The target was an acid phosphatase from Gammaproteobacteria.

Target sequence: MFDLLRKVKRDSRYSTQDAKKHYNRQRPFAFYGVKTCTPHEETDLNTNGSYPSGHTTIGWTYALILSEIRPDRQNEILKRGINFGQSRVVCNMHWQSDVDAGRITGAAQFARLQADPKFKADLARAKEEVQRVLTRKTK

Starting minibinder sequence: MSEEEEEELRDFRRVYRLFRRLLRMPIRLYNGDDDDDDDDDEFFDDDMRELMWDLTAIVLGIPPPPPQ

Folding the sequences together gives this model.
């Protein structure tokens, strides 16, 4: 955990994929010899390390983005994002610590996106469209 | 399907497309790449699509529509 945070803090281009290659952690389904919820993906899952969880990183960043778009529903949005990460543990794809680190990494990614003008423009477009749809529904 | 239900589905799909565009940026940060390549599409598995669909419905305050 602390080594990952130091690398992310020191180098804004250090990716989660770089961390996976560095740690090269075996996944739970391979360690225990059990099935995941998606057995057909197990060969591909074994091509990279478990730590940190990439699905969790991306999914959590996405939930954080959408909670900014609709803040009055942020609890439901963030709950769905948490459950997405936890499903990785339930399905033997990741250890809990992989998912915990993925959420921290996802928050760091979310913070980096706030400084990106192209991202902010796309975010503003999405906010406008959501408000247009919501206003139409209240008509 | 009524005209109002058709318009709601069009609104849902338009918002979903905007949210999918937003998701590509976290994927690029995860990969460390600057350009669009096939790796972005590999993260659009069934679980990620379900997440995107569910979150779009939550943001709009509706039950998720059936996939078409």
């Amino acid at each position: 955990m602390f080594d990952l945070l130091r690398k992310v803090k020191r180098d804004s281009r250090y990716s989660t994929q770089d961390a996976k290659k560095h740690y090269n952690r075996q996944r739970p389904f391979a360690f225990y010899g059990v099935k995941t919820c998606t057995p057909h993906e197990e060969t591909d899952l074994n091509t990279n390390g478990s730590y940190p969880s990439g699905h969790t990183t991306i999914g959590w960043t996405y939930a954080l983005i959408l909670s900014e778009i609709r803040p009055d529903r942020q609890n439901e949005i963030l709950k769905r994002g948490i459950n997405f990460g936890q499903s990785r543990v339930v399905c033997n794809m990741h250890w809990q610590s992989d998912v915990d680190a993925g959420r921290i990494t996802g928050a760091a990614q979310f913070a980096r996106l706030q400084a990106d003008p192209k991202f902010k423009a796309d975010l503003a477009r999405a906010k406008e469209e959501v408000q247009r749809v919501l206003t139409r529904k209240t008509k | 399907m009524s005209e109002e239900e058709e318009e709601e589905l069009r609104d849902f799909r338009r918002v979903y497309r905007l949210f999918r565009r937003l998701l590509r940026m976290p994927i690029r940060l995860y990969n460390g790449d600057d350009d669009d390549d096939d790796d972005d599409d590999e993260f659009f598995d069934d679980d990620m699509r379900e997440l995107m669909w569910d979150l779009t419905a939550i943001v709009l305050g509706i039950p998720p529509p059936p996939p078409q």

All structures and effects on binding described here were computed, and none was measured.

The first variant, I27V/L29S, altered the binder's first helix, where Ile27 lay against target Ile58 and Leu29 against target Gln109 and Leu113. In the predictions it looked like a wash, and the starting design remained the current lead. Val27 had no steady contact and Ser29 only grazed target Arg10 and Asp11, suggesting that the original packing contributed little.

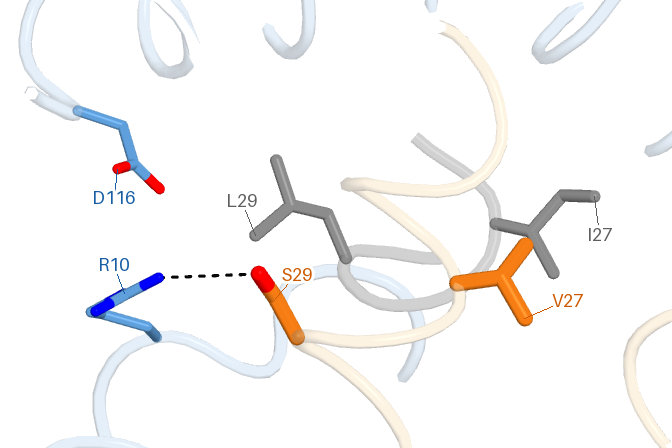
I27V/L29S near target Arg10 and Asp116, with the old binder laid onto the new pose, old side chains gray, new ones orange and target residues blue. Throughout, dashed lines are the polar contacts of just the one model drawn; the discussion ignores those that don't recur across predictions.

In L23F/L29Y/I58L, binder Leu23 had touched target Ile58 and Tyr62, and Leu29 target Gln109 and Leu113. The binder's own Ile58, in the second helix, had rested on target Glu76, Ile77 and Arg80. The variant was expected to come out level with the current lead and was not kept. Phe23 met target Tyr62, Ile65 and Leu66, Tyr29 met Gln109 and Arg112, and Leu58 retained the same partners. The larger rings apparently just traded contacts.

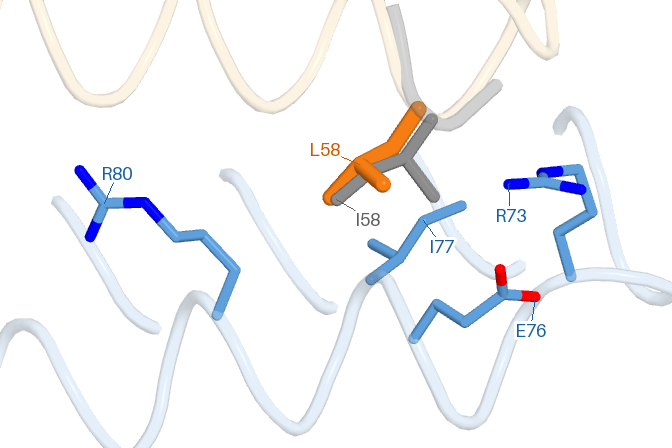
I58L beside target Arg73, Glu76, Ile77 and Arg80.

D47Y/L51M/M52R changed the binder's second helix. Asp47 had formed a salt bridge with target Arg88, Leu51 had packed against target Gly59, Arg80 and Phe84, and Met52 against target Tyr62. Predicted affinity fell sharply. Tyr47 lay on target Phe84 and Met93, while Met51 and Arg52 kept their predecessors' partners. The lost salt bridge or the new charge against an aromatic surface could have been responsible.

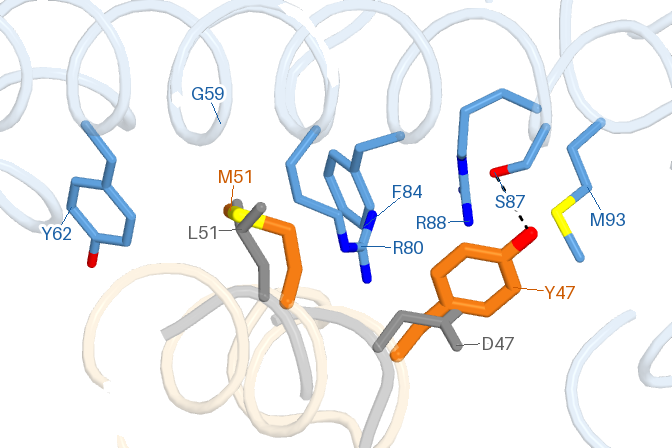
D47Y/L51M among target Gly59, Tyr62, Arg80, Phe84, Arg88 and Met93.

M48D/G61Q replaced binder Met48, seated against target His55, Ile58 and Phe84, and Gly61, a loop residue that skimmed target Arg70 and Arg73. The pair was predicted to be unfavorable for binding. Gln61 gained hydrogen bonds to target Arg70 and, through the backbone, Lys137, but Asp48 hardly reached His55 and Phe84. A short, charged side chain probably suited this largely hydrophobic site poorly.

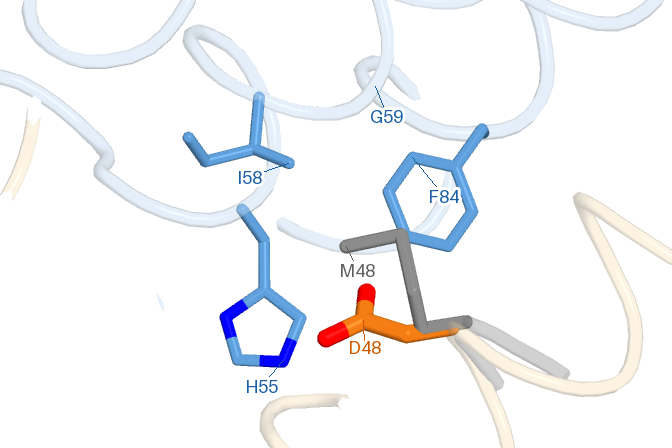
M48D near target His55, Ile58, Gly59 and Phe84.

R14N/Y30L removed binder Arg14, salt-bridged to target Glu129, and Tyr30, which closed the first helix against target Thr16, Gln17, Lys20, Gly54 and Ile58. The mutant looked no different in predicted binding and was set aside. Asn14 had no lasting partner, while Leu30 settled on target Thr57, Ile58 and Gln109. The salt bridge seemed dispensable, and leucine appeared to be an adequate substitute for the ring.

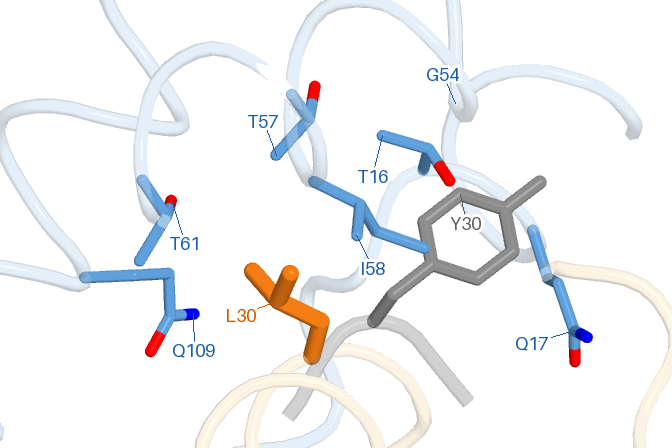
Y30L among target Thr16, Gln17, Gly54, Thr57, Ile58 and Gln109.

V15R/Y30S combined another replacement of binder Tyr30 with one at Val15, which had only brushed target Glu129, Val130 and Val133. It was expected to finish far behind the current lead. The complex could not be modelled with confidence, so no new contacts could be assigned. Loss of bulk at position 30 and crowding by Arg15 were both possible causes.

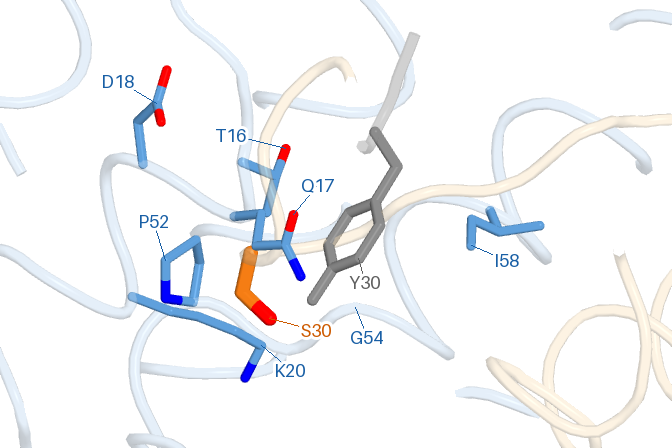
Y30S laid onto the earlier design's pose, near target Thr16, Gln17, Lys20, Gly54 and Ile58.

E7Q/M25R/L51Y spanned both binder helices. Glu7 had paired with target Arg136, Met25 had lain on target Leu113, Lys118 and Phe119, and Leu51 on target Gly59, Arg80 and Phe84. Predicted affinity rose, and the variant became the current lead. Gln7 still touched Arg136 without the salt bridge, while Arg25 kept Phe119 and formed a bridge to target Asp116. Tyr51 extended its packing to target Tyr62 and Gly81 and hydrogen-bonded to the Gly59 backbone. The better-filled pocket and the new charge pair were both plausible contributors, though neither was tested alone.

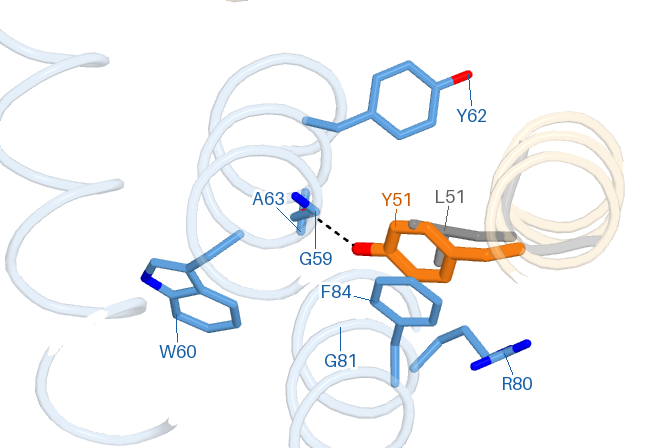
L51Y among target Gly59, Tyr62, Arg80, Gly81 and Phe84.

D33E/D45T altered the loop between the binder's helices. Asp33 had no steady partner, whereas Asp45 packed against and hydrogen-bonded to target His55, close to the like charge of Glu41. The replacements were computed to be unfavorable. Glu33 stayed free, and Thr45 kept the hydrogen bond, but both it and binder Met48 lost their packing on His55. A looser fit around the histidine may have outweighed any relief of repulsion.

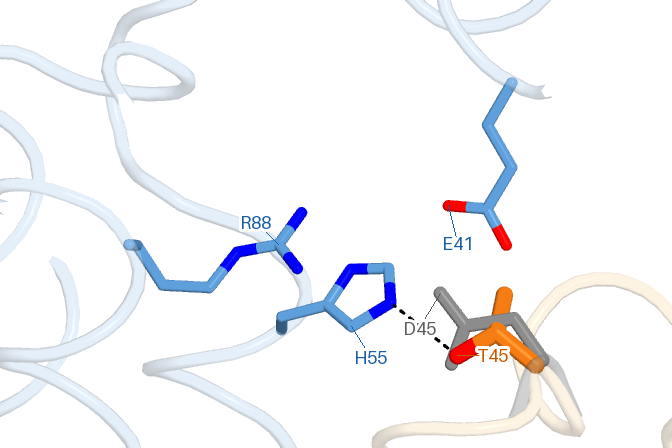
D45T near target Glu41, His55 and Arg88.

D33E/D40V changed two binder loop residues that had no persistent contact with the target. The mutant looked equivalent to the current lead in the model and was not adopted. Neither new side chain engaged the target. The apparent tolerance of D33E pointed to D45T as the cost in the preceding variant.

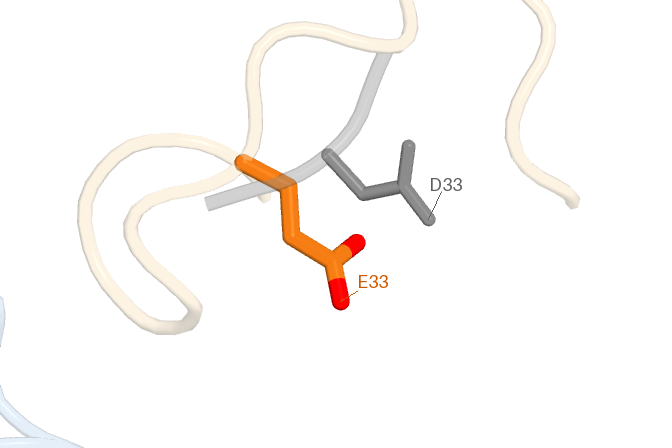
D33E, with no target residue close enough to be drawn.

In D47E/G61D/I62V, all three original binder residues made only glancing contacts: Asp47 with target Thr38, Phe84 and Arg88, Gly61 with target Arg70, Arg73 and Lys137, and Ile62 with Lys137. The variant was expected to tie with the current lead, which was retained. Glu47 formed a salt bridge with Arg88 and a hydrogen bond to target Ser87, Asp61 paired with Arg73, and Val62 remained marginal. The added charge pairs may have barely repaid the cost of displacing water.

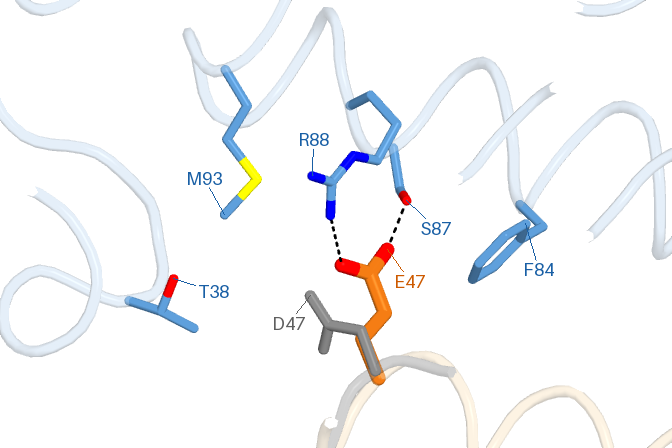
D47E near target Thr38, Phe84, Ser87, Arg88 and Met93.

F19D/D47N/D54G replaced binder Phe19, nested among target Tyr62, Leu66, Ile69, Ala126 and Val130, together with the lightly engaged Asp47 and with Asp54, salt-bridged to target Arg80. Predicted affinity went down. Asp19 reached only Tyr62 and Leu66, Asn47 stayed peripheral, and Gly54 lost contact. A charge in the hydrophobic pocket was a likely cost, although glycine also removed a salt bridge and could have loosened the second helix.

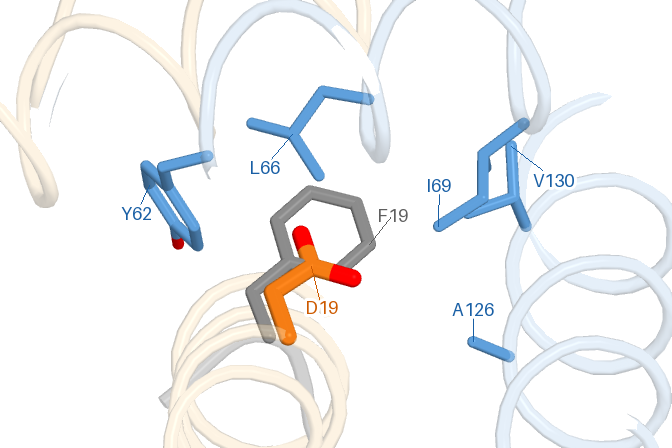
F19D among target Tyr62, Leu66, Ile69, Ala126 and Val130.

R21K/L29G/D45F changed binder Arg21, which lay on target Asp122, Leu29, now against target Arg112, and Asp45, the partner of target His55. The combination was predicted to be unfavorable for binding. The pose shifted, Lys21 and Gly29 disengaged, and Phe45 touched His55 without a hydrogen bond. Binder Phe19 also lost target Tyr62. The loss of Asp45 may again have mattered, as may the placement of glycine in a helix.

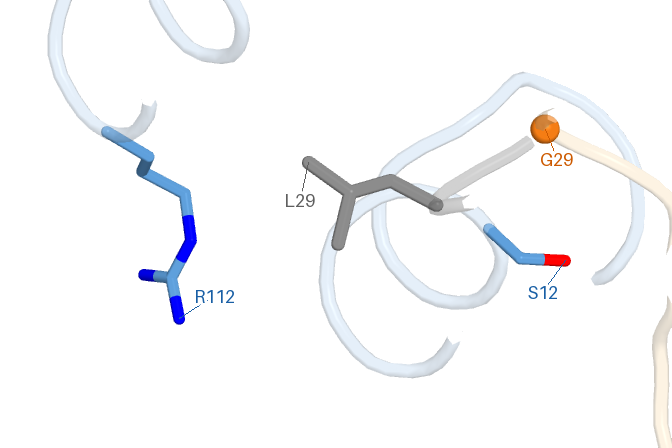
L29G near target Ser12 and Arg112.

L23P/Y30S replaced binder Leu23, which rested on target Ile58 and Tyr62, and Tyr30, which contacted target Ser15, Thr16, Gln17, Gly54 and Ile58. In the predictions this mutant looked like a step backward. The binder moved, leaving Pro23 on target Tyr62 and Ile65 and Ser30 without a steady partner. Proline may have distorted the helix, and the second decline with Ser30, after leucine had been tolerated, suggested a need for bulk there.

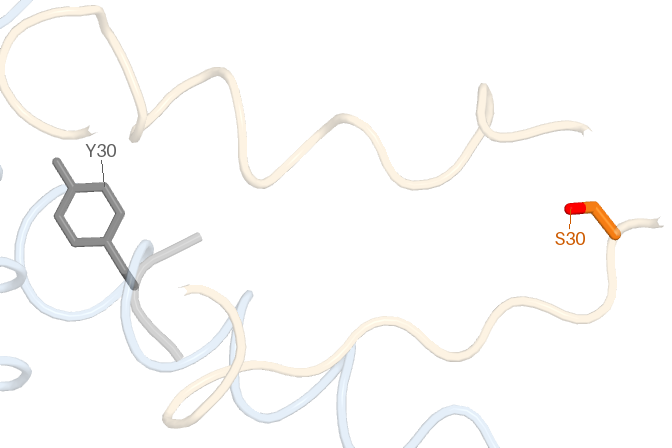
Y30S with the old binder laid onto the new pose and no target residue close enough to be drawn.

In P26A/I62V, binder Pro26 had sat within the first helix against target Thr61 and Leu113, and Ile62 had grazed target Lys137. The variant was expected to come out ahead, and it became the current lead. Ala26 kept only Leu113, Val62 remained peripheral, and binder Arg25 moved its salt bridge from target Asp116 to Asp122. The contacts did not readily explain the gain. Since I62V had also appeared in a neutral variant, a more regular helix with alanine was the likelier, though unproven, cause.

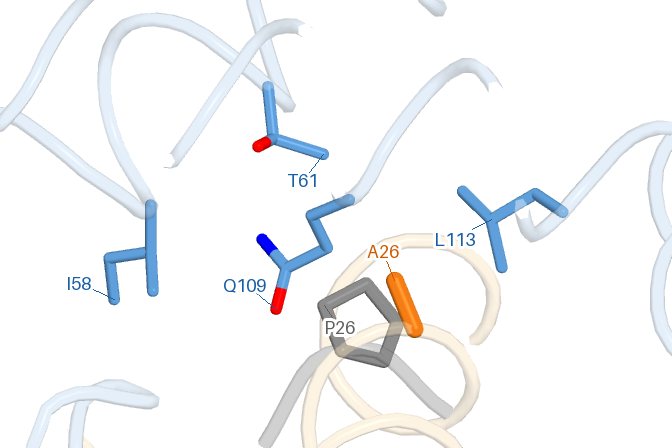
P26A near target Ile58, Thr61, Gln109 and Leu113.

L29K/M48E introduced charges at binder Leu29, then against target Leu113 and Asp116, and at Met48, against target Tyr14, His55, Ile58 and Phe84. Predicted affinity decreased. Lys29 formed a salt bridge with Asp116 and Glu48 one with target Arg13, but Glu48 retained only His55 of the methionine's partners. As with M48D, new polar contacts apparently failed to make up for lost hydrophobic packing.

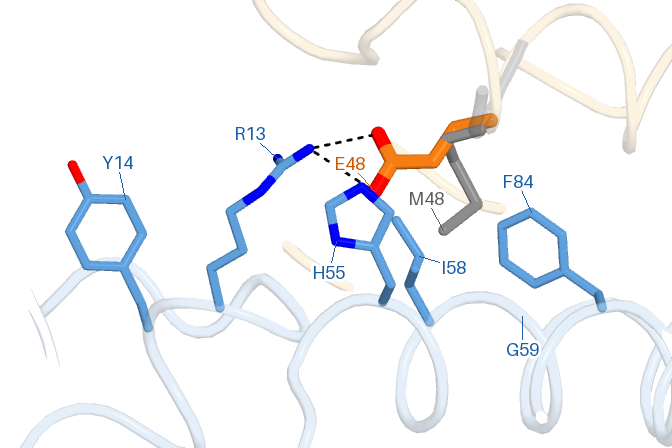
M48E among target Arg13, Tyr14, His55, Ile58 and Phe84.

D33E/F43Y changed the binder's unengaged Asp33 and its loop residue Phe43, which lay on target Arg13 and Tyr14 and made backbone hydrogen bonds to Arg10 and Arg13. The pair was computed to be neutral and was not carried forward. Glu33 again found no partner, and Tyr43 preserved the packing without those hydrogen bonds. Either aromatic ring seemed to serve.

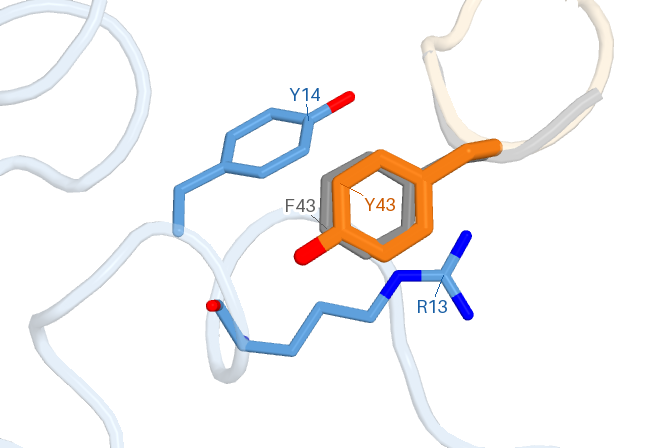
F43Y beside target Arg13 and Tyr14.

D33E/D45T/G61D replaced the binder's free Asp33, the peripheral Gly61, and Asp45, now hydrogen-bonded to target His55 and, through the backbone, Tyr14. The mutant looked like a setback in predicted binding. Glu33 remained free and Asp61 again paired with target Arg73, but Thr45 scarcely reached Tyr14 or His55. Because D33E and G61D had both occurred in neutral variants, D45T was the most probable cause.

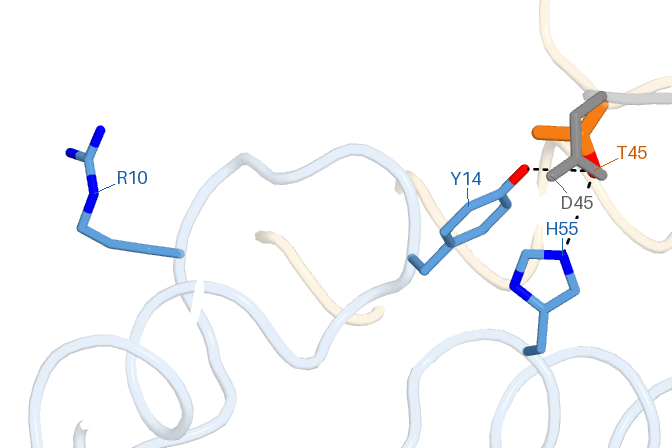
D45T near target Arg10, Tyr14 and His55.

The best design overall carried E7Q/M25R/P26A/L51Y/I62V. It had a confidently modelled interface and was predicted to bind far better than the starting design.

Final sequence: MSEEEEQELRDFRRVYRLFRRLLRRAIRLYNGDDDDDDDDDEFFDDDMREYMWDLTAIVLGVPPPPPQ

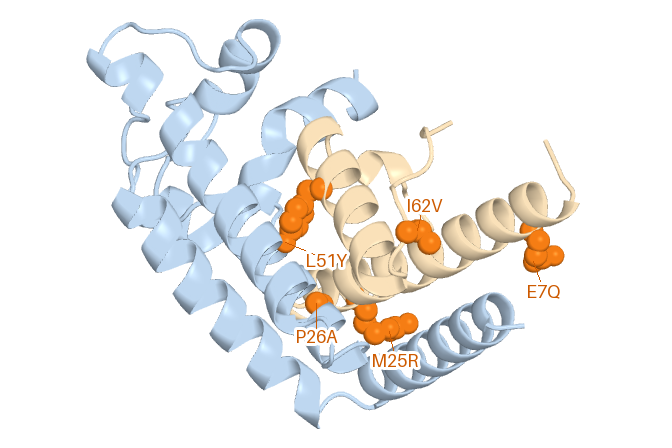
The final complex, with the target pale blue, the binder pale orange and side chains that differ from the start shown as orange spheres.

For this target, the predictions favored a hydrophobic core supplied by both binder helices. Binder Phe19, Leu22 and Leu23 covered the surface around target Tyr62, Leu66 and Phe119, while binder Leu55 and Val59 packed against target Leu66 and Ile77, although Leu22, Leu55 and Val59 were never varied. Position 48 appeared to need a nonpolar side chain such as methionine against target Ile58 and Phe84, and position 30 a bulky one such as tyrosine or leucine. The improved designs placed tyrosine at 51 to fill the pocket by target Gly59, arginine at 25 near target Asp116 and Asp122, and, in the best, alanine at 26. Aspartate was preferred at 45, beside target His55.

The predictions argued against acidic residues at binder positions 19 and 48, serine at 30, and proline or glycine within the helices, with the caveat that every replacement was tested in combination. Changes in the unengaged part of the loop and extra salt bridges at the rim brought no predicted gain in the neutral variants, and such bridges did not compensate for lost packing in the core.